The target was a DUF504 domain-containing protein from Thermoprotei.

Target sequence: MKVNTIRNELNRAYWQSSSERRKYSVLVVDRLSESGFKEYSLGDDVKILNDRLVVGNTVIPFHRVIAILRDGEVIWRRDALQKK

Starting nanobody, numbered sequentially along the chain: QVQLVESGGGSVQAGGSLRLSCAASGSIDENWLVGWFRQAPGKEREGVAALFGALGITYYADSVKGRFTVSLDNAKNTVYLQMNSLKPEDTALYYCAASRTKNFELGEPSKYDYWGQGTQVTVSA

Computed backbone of the complex, before any changes:
């Protein structure tokens, strides 16, 4: 697990100006959604911990994050071909 | 500004195959969401298949899983829909769609900004 890489990318991106924060989101595996993924915007209450991200009341372990996006552009991605 | 032009539609007997193409003008890259939608007479437009190339994420409607495959040729800026084992219920006007807007509801037509004019697929029994 590349926890430090995800945490570093989130910190570098998130602690810019408040207007820039709203352009960021994380894409998370969610088997209950129709697409299999769910996007969480980073424009609100966010806590970046050692191995997880908290967005509002939602806890997101870093291992469930597959991408970080800025204005719809992938700026970080997990290896998307880890299907079994 | 993007223009989408579909091709490859036509008539085929049940059990047959067709490949639809969607040529995009302008600046579509792998960070774009691209998809295929269809509309049969008297029905609402529905999502068929979609692709977000930067992450290799695909979506397929349950009715087409295992029969249809969406793919992207980055070099040609072209999206394909391979349609195998076609059924009469697949008869519809098929549309290519694309969006740069950050949104991962891949099967929802309201989330796509650019649309083609459509290509007819007719599957006879």
């Amino acid at each position: 697990m590349k926890v430090n890489t995800i945490r570093n990318e989130l910190n570098r991106a998130y602690w810019q100006s408040s207007s820039e924060r709203r352009k960021y989101s994380v894409l998370v595996v969610d088997r209950l959604s129709e697409s299999g993924f769910k996007e969480y915007s980073l424009g609100d209450d966010v806590k970046i911990l050692n191995d997880r991200l908290v967005v509002g009341n939602t806890v997101i372990p870093f291992h469930r994050v597959i991408a970080i996006l800025r204005d719809g552009e992938v700026i970080w991605r997990r290896d998307a071909l880890q299907k079994k | 500004q993007v223009q989408l032009v579909e091709s490859g539609g036509g008539s085929v007997q049940a059990g047959g195959s067709l490949r639809l193409s969607c040529a995009a003008s302008g600046s579509i890259d792998e960070n774009w969401l691209v998809g295929w939608f269809r509309q049969a007479p008297g029905k609402e437009r529905e999502g068929v298949a979609a692709l977000f190339g930067a992450l290799g994420i695909t979506y397929y409607a349950d009715s087409v899983k295992g029969r249809f495959t969406v793919s992207l040729d980055n070099a040609k800026n072209t999206v394909y829909l391979q349609m195998n084992s076609l059924k009469p219920e697949d008869t519809a006007l098929y549309y290519c769609a694309a969006s740069r807007t950050k949104n991962f509801e891949l099967g929802e037509p309201s989330k796509y900004d650019y649309w083609g004019q459509g290509t007819q697929v007719t599957v006879s029994a």

All structures and binding effects described here were computed, and none was measured.

## Trial 1: positions 101 and 107

With p.Thr101Ser and p.Gly107Leu, both in CDR3, the nanobody was predicted to bind better. Neither position held a steady contact with the target before or after. Elsewhere, binder Tyr59 gained a hydrogen bond to the backbone of target Glu34 and packed against target Ser35. Binder Lys102 moved from target Glu39 to Leu69, which binder Phe104 let go. The effect may have been indirect, through the shape of the loop. This variant became the parent sequence.

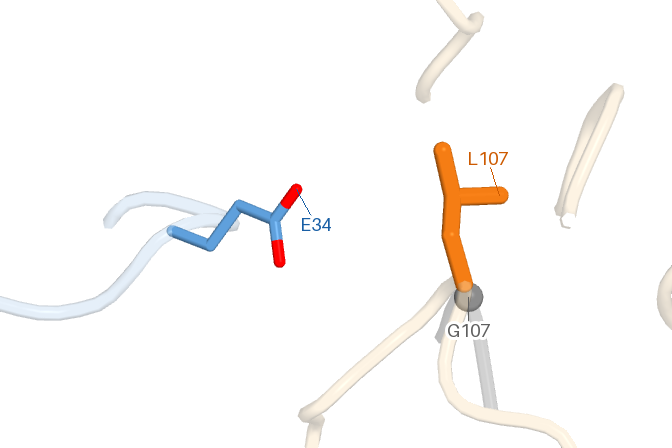
The p.Gly107Leu replacement near target Glu34, with the old side chain gray, the new one orange and target residues blue. In every panel, a dashed line is a polar contact in that particular model; the text follows the consensus of the predictions, so the two can differ.

## Trial 2: positions 52, 103 and 107

Combining p.Phe52Tyr, p.Asn103Ser and p.Leu107Thr brought a large predicted loss. In the parent sequence, Phe52 of CDR2 lay against target Val74, Asn103 only grazed target Glu39, and Leu107 had no lasting contact. The variant could not be placed reliably on the target, so its contacts offered no explanation. It was dropped.

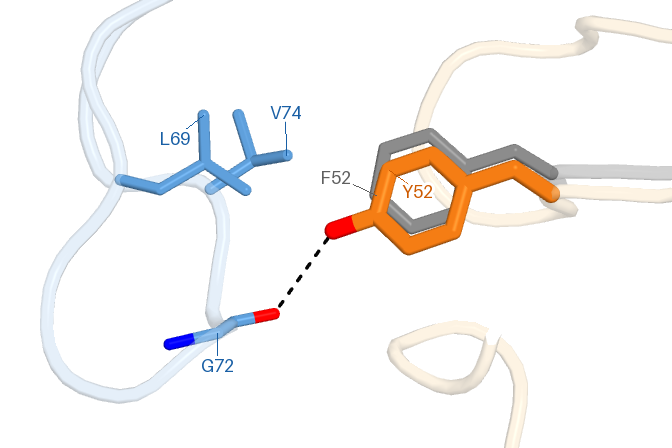
The p.Phe52Tyr replacement with target Leu69, Gly72 and Val74.

## Trial 3: positions 52, 104 and 111

The replacements p.Phe52Tyr, p.Phe104Glu and p.Lys111Arg made predicted binding weaker. Binder Phe104 had covered target Leu27, Phe37 and Glu39, with a hydrogen bond from its backbone to target Ser35, while Lys111 made no steady contact. Exchanging an aromatic ring for a carboxylate could have cost nonpolar contact, but the variant's pose was too uncertain to tell. The parent sequence stayed.

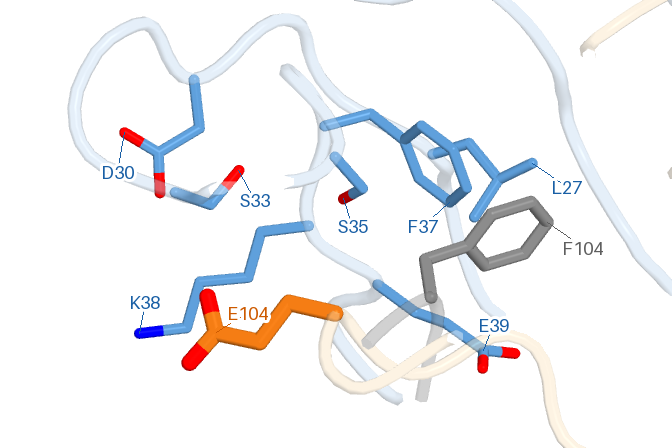
The p.Phe104Glu replacement among target residues including Leu27, Ser35, Phe37 and Glu39.

## Trial 4: positions 52 and 104

Carrying just p.Phe52Tyr and p.Phe104Glu, the binder was predicted to bind worse, though this time its contacts could be read. Tyr52 left target Val74 for Leu27 and Phe37, the hydrophobic patch that Phe104 had covered. Glu104 lay against target Ser33 and Lys38 and formed main-chain hydrogen bonds with target Glu34 and Ser35. Binder Arg100 gained contact with target Gly72, but binder Tyr59 lost its hold on target Glu34 and Ser35. The new contacts apparently did not repay the lost ones, and the pair was set aside.

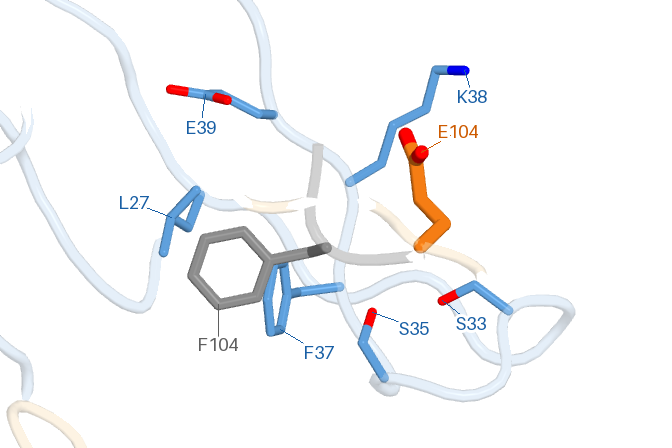
The p.Phe104Glu replacement with target residues including Leu27, Ser33, Phe37 and Lys38.

## Trial 5: positions 52, 54 and 102

Predicted binding was much weaker with p.Phe52Tyr, p.Ala54Gly and p.Lys102Ile, and the variant was discarded. Binder Ala54 had touched target Val74 and hydrogen-bonded through its backbone to target Arg77. Binder Lys102 had rested on target Leu69 and bonded to the backbone of target Gly72. Glycine lacks alanine's methyl group and isoleucine has no side-chain donor, so either might have mattered, but no dependable pose emerged to check this.

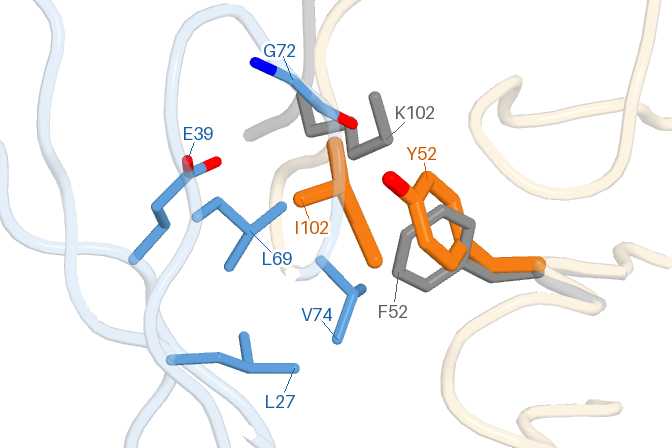
The p.Lys102Ile and p.Phe52Tyr replacements, laid onto the parent's pose, with target Leu27, Glu39, Leu69, Gly72 and Val74.

## Trial 6: positions 52 and 104

The pair p.Phe52Val and p.Phe104Val was predicted to bind far more weakly. Valine is hydrophobic but short, and it probably could not reach as the two rings had to target Val74, Leu27 and Phe37. The model gave no trustworthy placement, and both phenylalanines were retained.

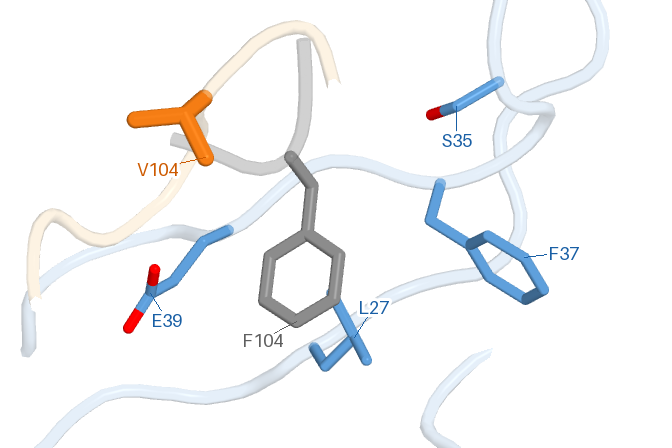
The p.Phe104Val replacement, laid onto the parent's pose, with target Leu27, Ser35, Phe37 and Glu39.

## Trial 7: positions 102 and 111

A large predicted loss followed p.Lys102Ser and p.Lys111Tyr. Binder Lys111 had no steady partner, which made position 102 the likelier cause: serine seems too short to lie along target Leu69 and also reach the Gly72 backbone. With the pose unresolved, that remained an inference. Neither replacement was kept.

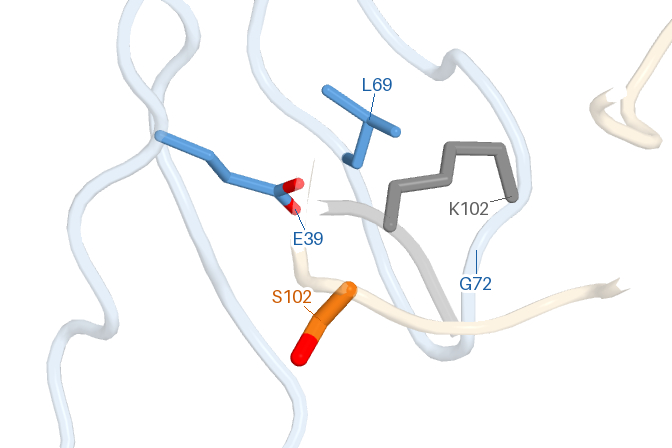
The p.Lys102Ser replacement with target Glu39, Leu69 and Gly72.

## Trial 8: positions 33, 104 and 107

Together, p.Leu33Ile, p.Phe104Glu and p.Leu107Thr gave a predicted gain. Binder Thr107 packed against target Glu34 and hydrogen-bonded to it through both backbone and side chain, where leucine had made no steady contact. A small hydroxyl side chain is a natural partner for a carboxylate. Binder Ile33, in CDR1, newly brushed target Phe37.

Glu104 gave up the contacts of Phe104 and touched target Ser33. Binder Phe52 spread onto target Leu27 and Phe37, and binder Lys102 also reached Phe37, so the hydrophobic patch stayed covered. Binder Tyr59 lost its hydrogen bond to target Glu34 and its contact with Ser35, as in trial 4, but Thr107 may now have compensated. All three replacements entered the parent sequence.

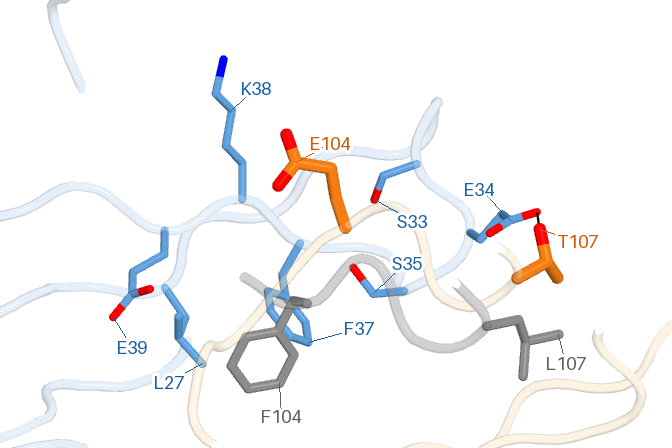
The p.Phe104Glu and p.Leu107Thr replacements with target residues including Ser33, Glu34 and Phe37.

## Trial 9: positions 52, 56 and 59

With p.Phe52Leu, p.Gly56Ile and p.Tyr59Trp in CDR2, the nanobody was predicted to bind much worse. Phe52 had bridged target Leu27, Phe37 and Val74, Tyr59 had leaned on target Glu34, and Gly56 had no steady contact. Leucine may have covered too little of the patch, or the added bulk at 56 and 59 may have disturbed the loop. The pose was uncertain, and the variant was abandoned.

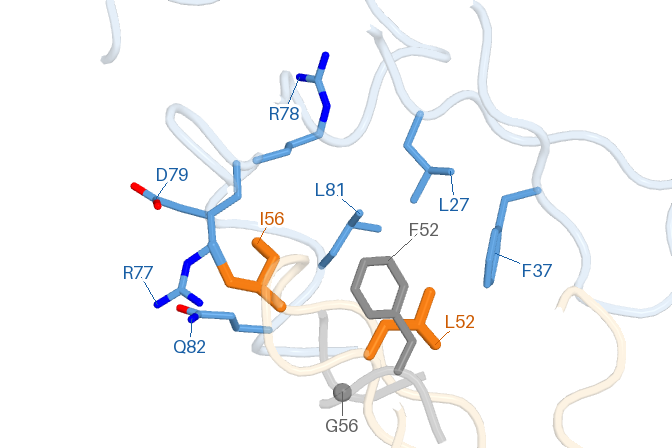
The p.Phe52Leu and p.Gly56Ile replacements with target residues including Leu27, Phe37 and Arg77.

## Trial 10: positions 55 and 56

Introducing p.Leu55Tyr and p.Gly56Asp weakened predicted binding sharply, leaving the parent sequence unchanged. Binder Leu55 had nestled against target Ala67, Val74 and Arg77, a site that tyrosine might overfill. Glycine also permits backbone angles that other residues resist, and this was another loss involving Gly56. Without a reliable pose, the two explanations could not be separated.

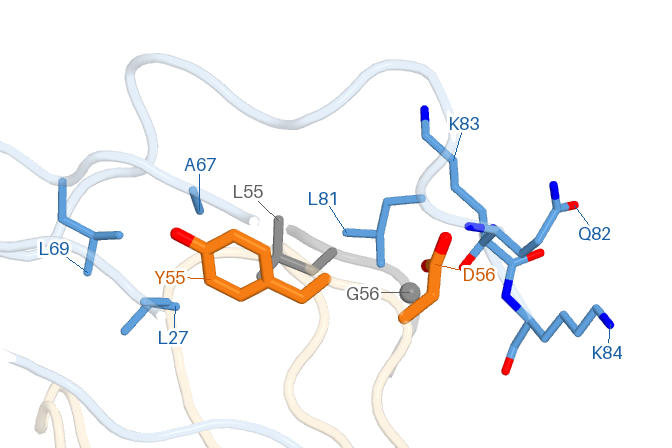
The p.Leu55Tyr and p.Gly56Asp replacements, laid onto the parent's pose, with target residues including Leu27, Ala67 and Leu69.

## Trial 11: positions 99 and 103

After p.Ser99Thr and p.Asn103Ser, the binder was predicted to bind more tightly. Position 99 made no steady contact with either side chain, and Ser103 only skimmed target Ser35 and Phe37, where asparagine had skimmed Ser35. The clearer change was at binder Glu104, which formed a salt bridge with target Lys38, although it also neared the like charge of target Asp30. The replacements may have settled CDR3 into a shape favoring that bridge. Both were carried forward.

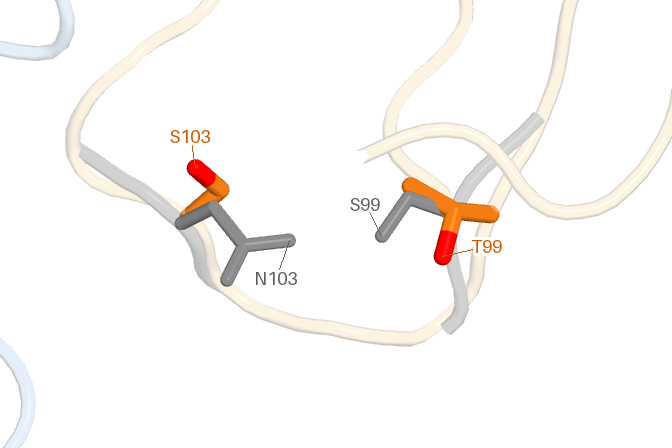
The p.Asn103Ser and p.Ser99Thr replacements, with no target residue close enough to be drawn.

## Trial 12: positions 59, 100 and 106

The set p.Tyr59His, p.Arg100Tyr and p.Leu106Gln produced a large predicted loss. All three binder positions had been in contact: Tyr59 with target Glu34, Arg100 with target Gly72 and the Asp71 backbone, and Leu106 with target Glu34 and Ser35. Losing arginine's long hydrogen-bond donor or leucine's nonpolar surface could have hurt, but the complex was too poorly defined to say. None was adopted.

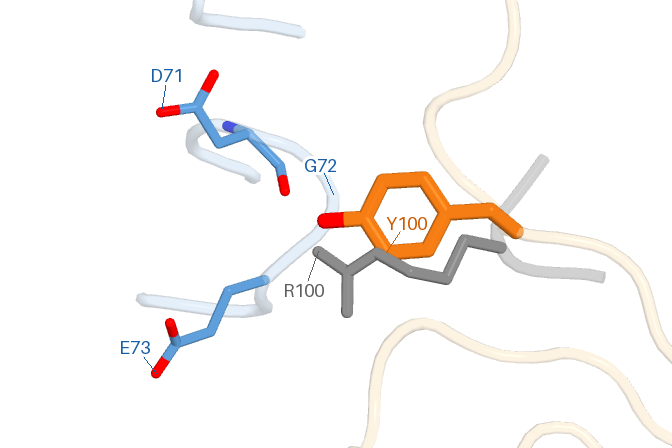
The p.Arg100Tyr replacement, laid onto the parent's pose, with target Asp71, Gly72 and Glu73.

## Trial 13: positions 57 and 107

For p.Ile57Thr with p.Thr107Asn, predicted binding was far weaker. Binder Ile57 had packed against target Phe37, and threonine offers that ring less nonpolar surface. Asparagine can donate hydrogen bonds, but perhaps not with the geometry Thr107 presented to target Glu34. No convincing pose was found, and the parent sequence stood.

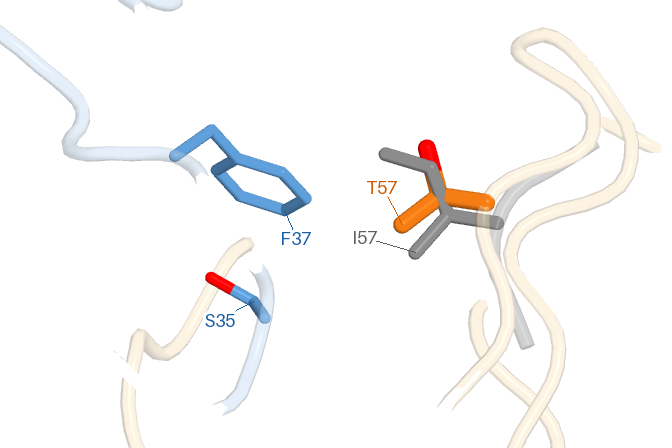
The p.Ile57Thr replacement with target Ser35 and Phe37.

## Trial 14: positions 102, 105 and 107

The variant with p.Lys102Arg, p.Glu105Arg and p.Thr107Gly was predicted to bind much more weakly. Arg102 kept lysine's contacts with target Phe37, Glu39 and Leu69, and added Leu27 and a salt bridge to Glu39, but lost the bond to the target Gly72 backbone. Arg105, like glutamate before it, hardly met target Glu34. Gly107 kept only the backbone hydrogen bond to Glu34, and binder Leu106 stopped packing there. The looser grip on Glu34 and Gly72 plausibly outweighed the new salt bridge. The variant was dropped.

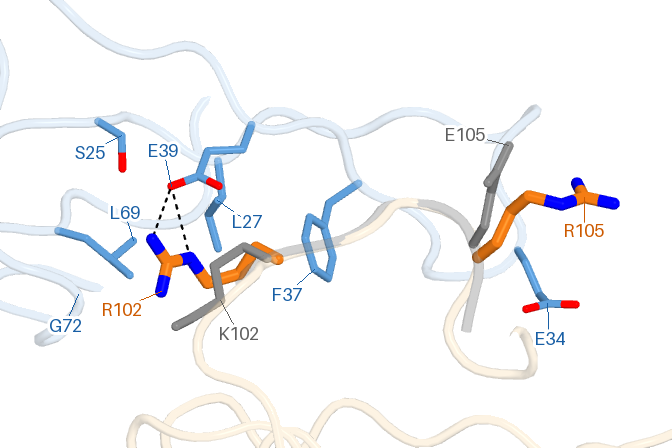
The p.Lys102Arg and p.Glu105Arg replacements with target residues including Glu34, Glu39, Leu69 and Gly72.

## Trial 15: positions 34, 52 and 106

Making p.Val34Met, p.Phe52Tyr and p.Leu106Met yielded a predicted gain and a new parent sequence. Binder position 34 stayed without steady contact. Tyr52 held target Leu27 and Phe37 but released Val74, and Met106 reproduced leucine's contacts with target Glu34 and Ser35. Binder Arg100 stopped packing on target Gly72, and binder Asp29 approached the like-charged target Glu73. These contacts did not explain the gain. Tyr52 had appeared in four losing variants, so its effect seemed to depend on the residues around it.

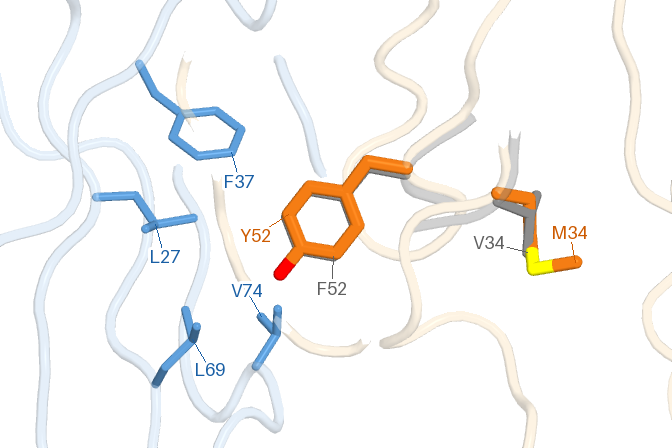
The p.Phe52Tyr and p.Val34Met replacements with target Leu27, Phe37, Leu69 and Val74.

## Trial 16: positions 52, 104 and 107

With p.Tyr52Pro, p.Glu104Leu and p.Thr107Ile, predicted binding fell steeply. These removed the ring over target Leu27 and Phe37, the charge paired with target Lys38, and the hydroxyl bonded to target Glu34. Any of these could have accounted for the loss, and the variant, which had no settled pose, was discarded.

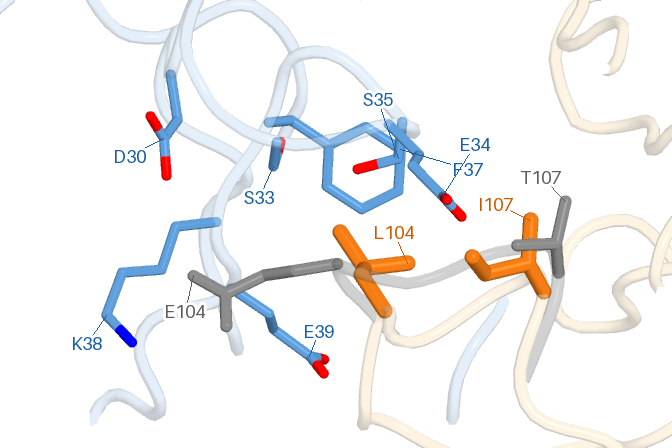
The p.Glu104Leu and p.Thr107Ile replacements, laid onto the parent's pose, with target residues including Glu34 and Lys38.

## Trial 17: positions 52 and 104

The binder was predicted to bind far worse with p.Tyr52Asp and p.Glu104Phe. Aspartate put a charge where tyrosine had covered target Leu27 and Phe37, while phenylalanine could not pair with target Lys38. Phe104 had served in earlier parents, so Asp52 was the stronger suspect, though the doubtful pose could not confirm it. Neither was kept.

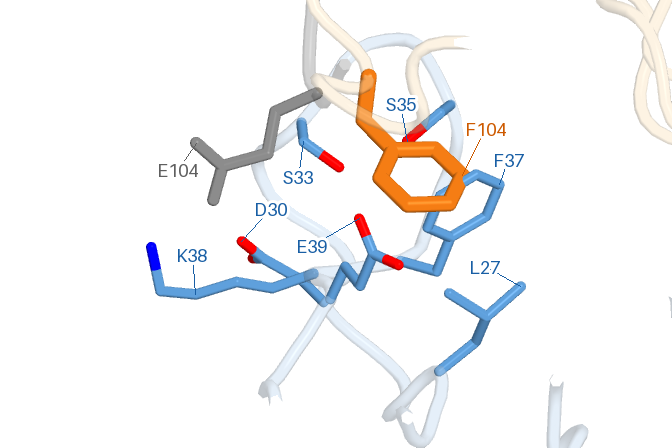
The p.Glu104Phe replacement, laid onto the parent's pose, with target residues including Leu27, Phe37 and Lys38.

## Trial 18: positions 102, 104 and 105

The combination of p.Lys102Ser, p.Glu104Val and p.Glu105Lys led to a large predicted loss and was rejected. Lys105 might have relieved the repulsion between binder Glu105 and target Glu34. However, Ser102 lacked lysine's reach across target Phe37, Glu39, Leu69 and Gly72, and Val104 could not form the salt bridge to target Lys38. The binder's placement was again uncertain.

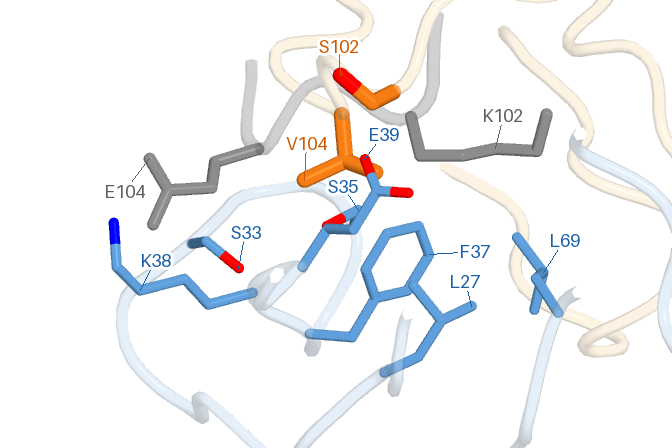
The p.Glu104Val and p.Lys102Ser replacements, laid onto the parent's pose, with target residues including Phe37, Lys38, Glu39 and Leu69.

## The resulting design

The best design came from trial 15. It was predicted to bind far better than the starting nanobody, with moderate confidence in the modelled interface. It carried p.Leu33Ile, p.Val34Met, p.Phe52Tyr, p.Ser99Thr, p.Thr101Ser, p.Asn103Ser, p.Phe104Glu, p.Leu106Met and p.Gly107Thr.

Final sequence: QVQLVESGGGSVQAGGSLRLSCAASGSIDENWIMGWFRQAPGKEREGVAALYGALGITYYADSVKGRFTVSLDNAKNTVYLQMNSLKPEDTALYYCAATRSKSEEMTEPSKYDYWGQGTQVTVSA

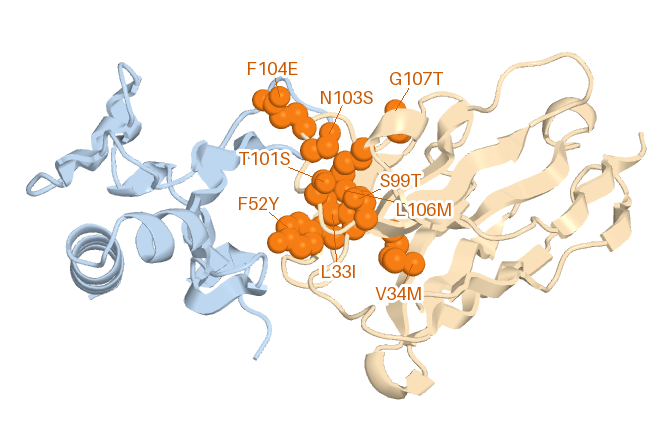
The whole final complex, with the target pale blue, the binder pale orange and side chains that differ from the start as orange spheres.

## What the predictions favored

Replacements always came in groups, so these preferences were inferred from combinations. On the target's hydrophobic face, the predictions favored an aromatic ring at binder position 52 over Leu27 and Phe37, with binder Ile57 also on Phe37, and binder Ala54 and Leu55 against Val74 and Arg77. Binder Asn31, never varied, hydrogen-bonded to the target Val74 backbone. Long donors, binder Arg100 and Lys102, reached the backbone of target Asp71 and Gly72.

Around target residues 33 to 38, the predictions favored binder Glu104 paired with Lys38, provided other residues covered the hydrophobic patch. They also favored Thr107 hydrogen-bonded to target Glu34, flanked by Tyr59 and a leucine or methionine at binder position 106.

The changes to avoid, judging by the predicted losses, were a nonaromatic residue at binder position 52, replacing Gly56 or Lys102, an aliphatic residue at 104, and giving up Thr107. Adding positive charge at 105 did not rescue either variant that tried it, despite the nearby target Glu34.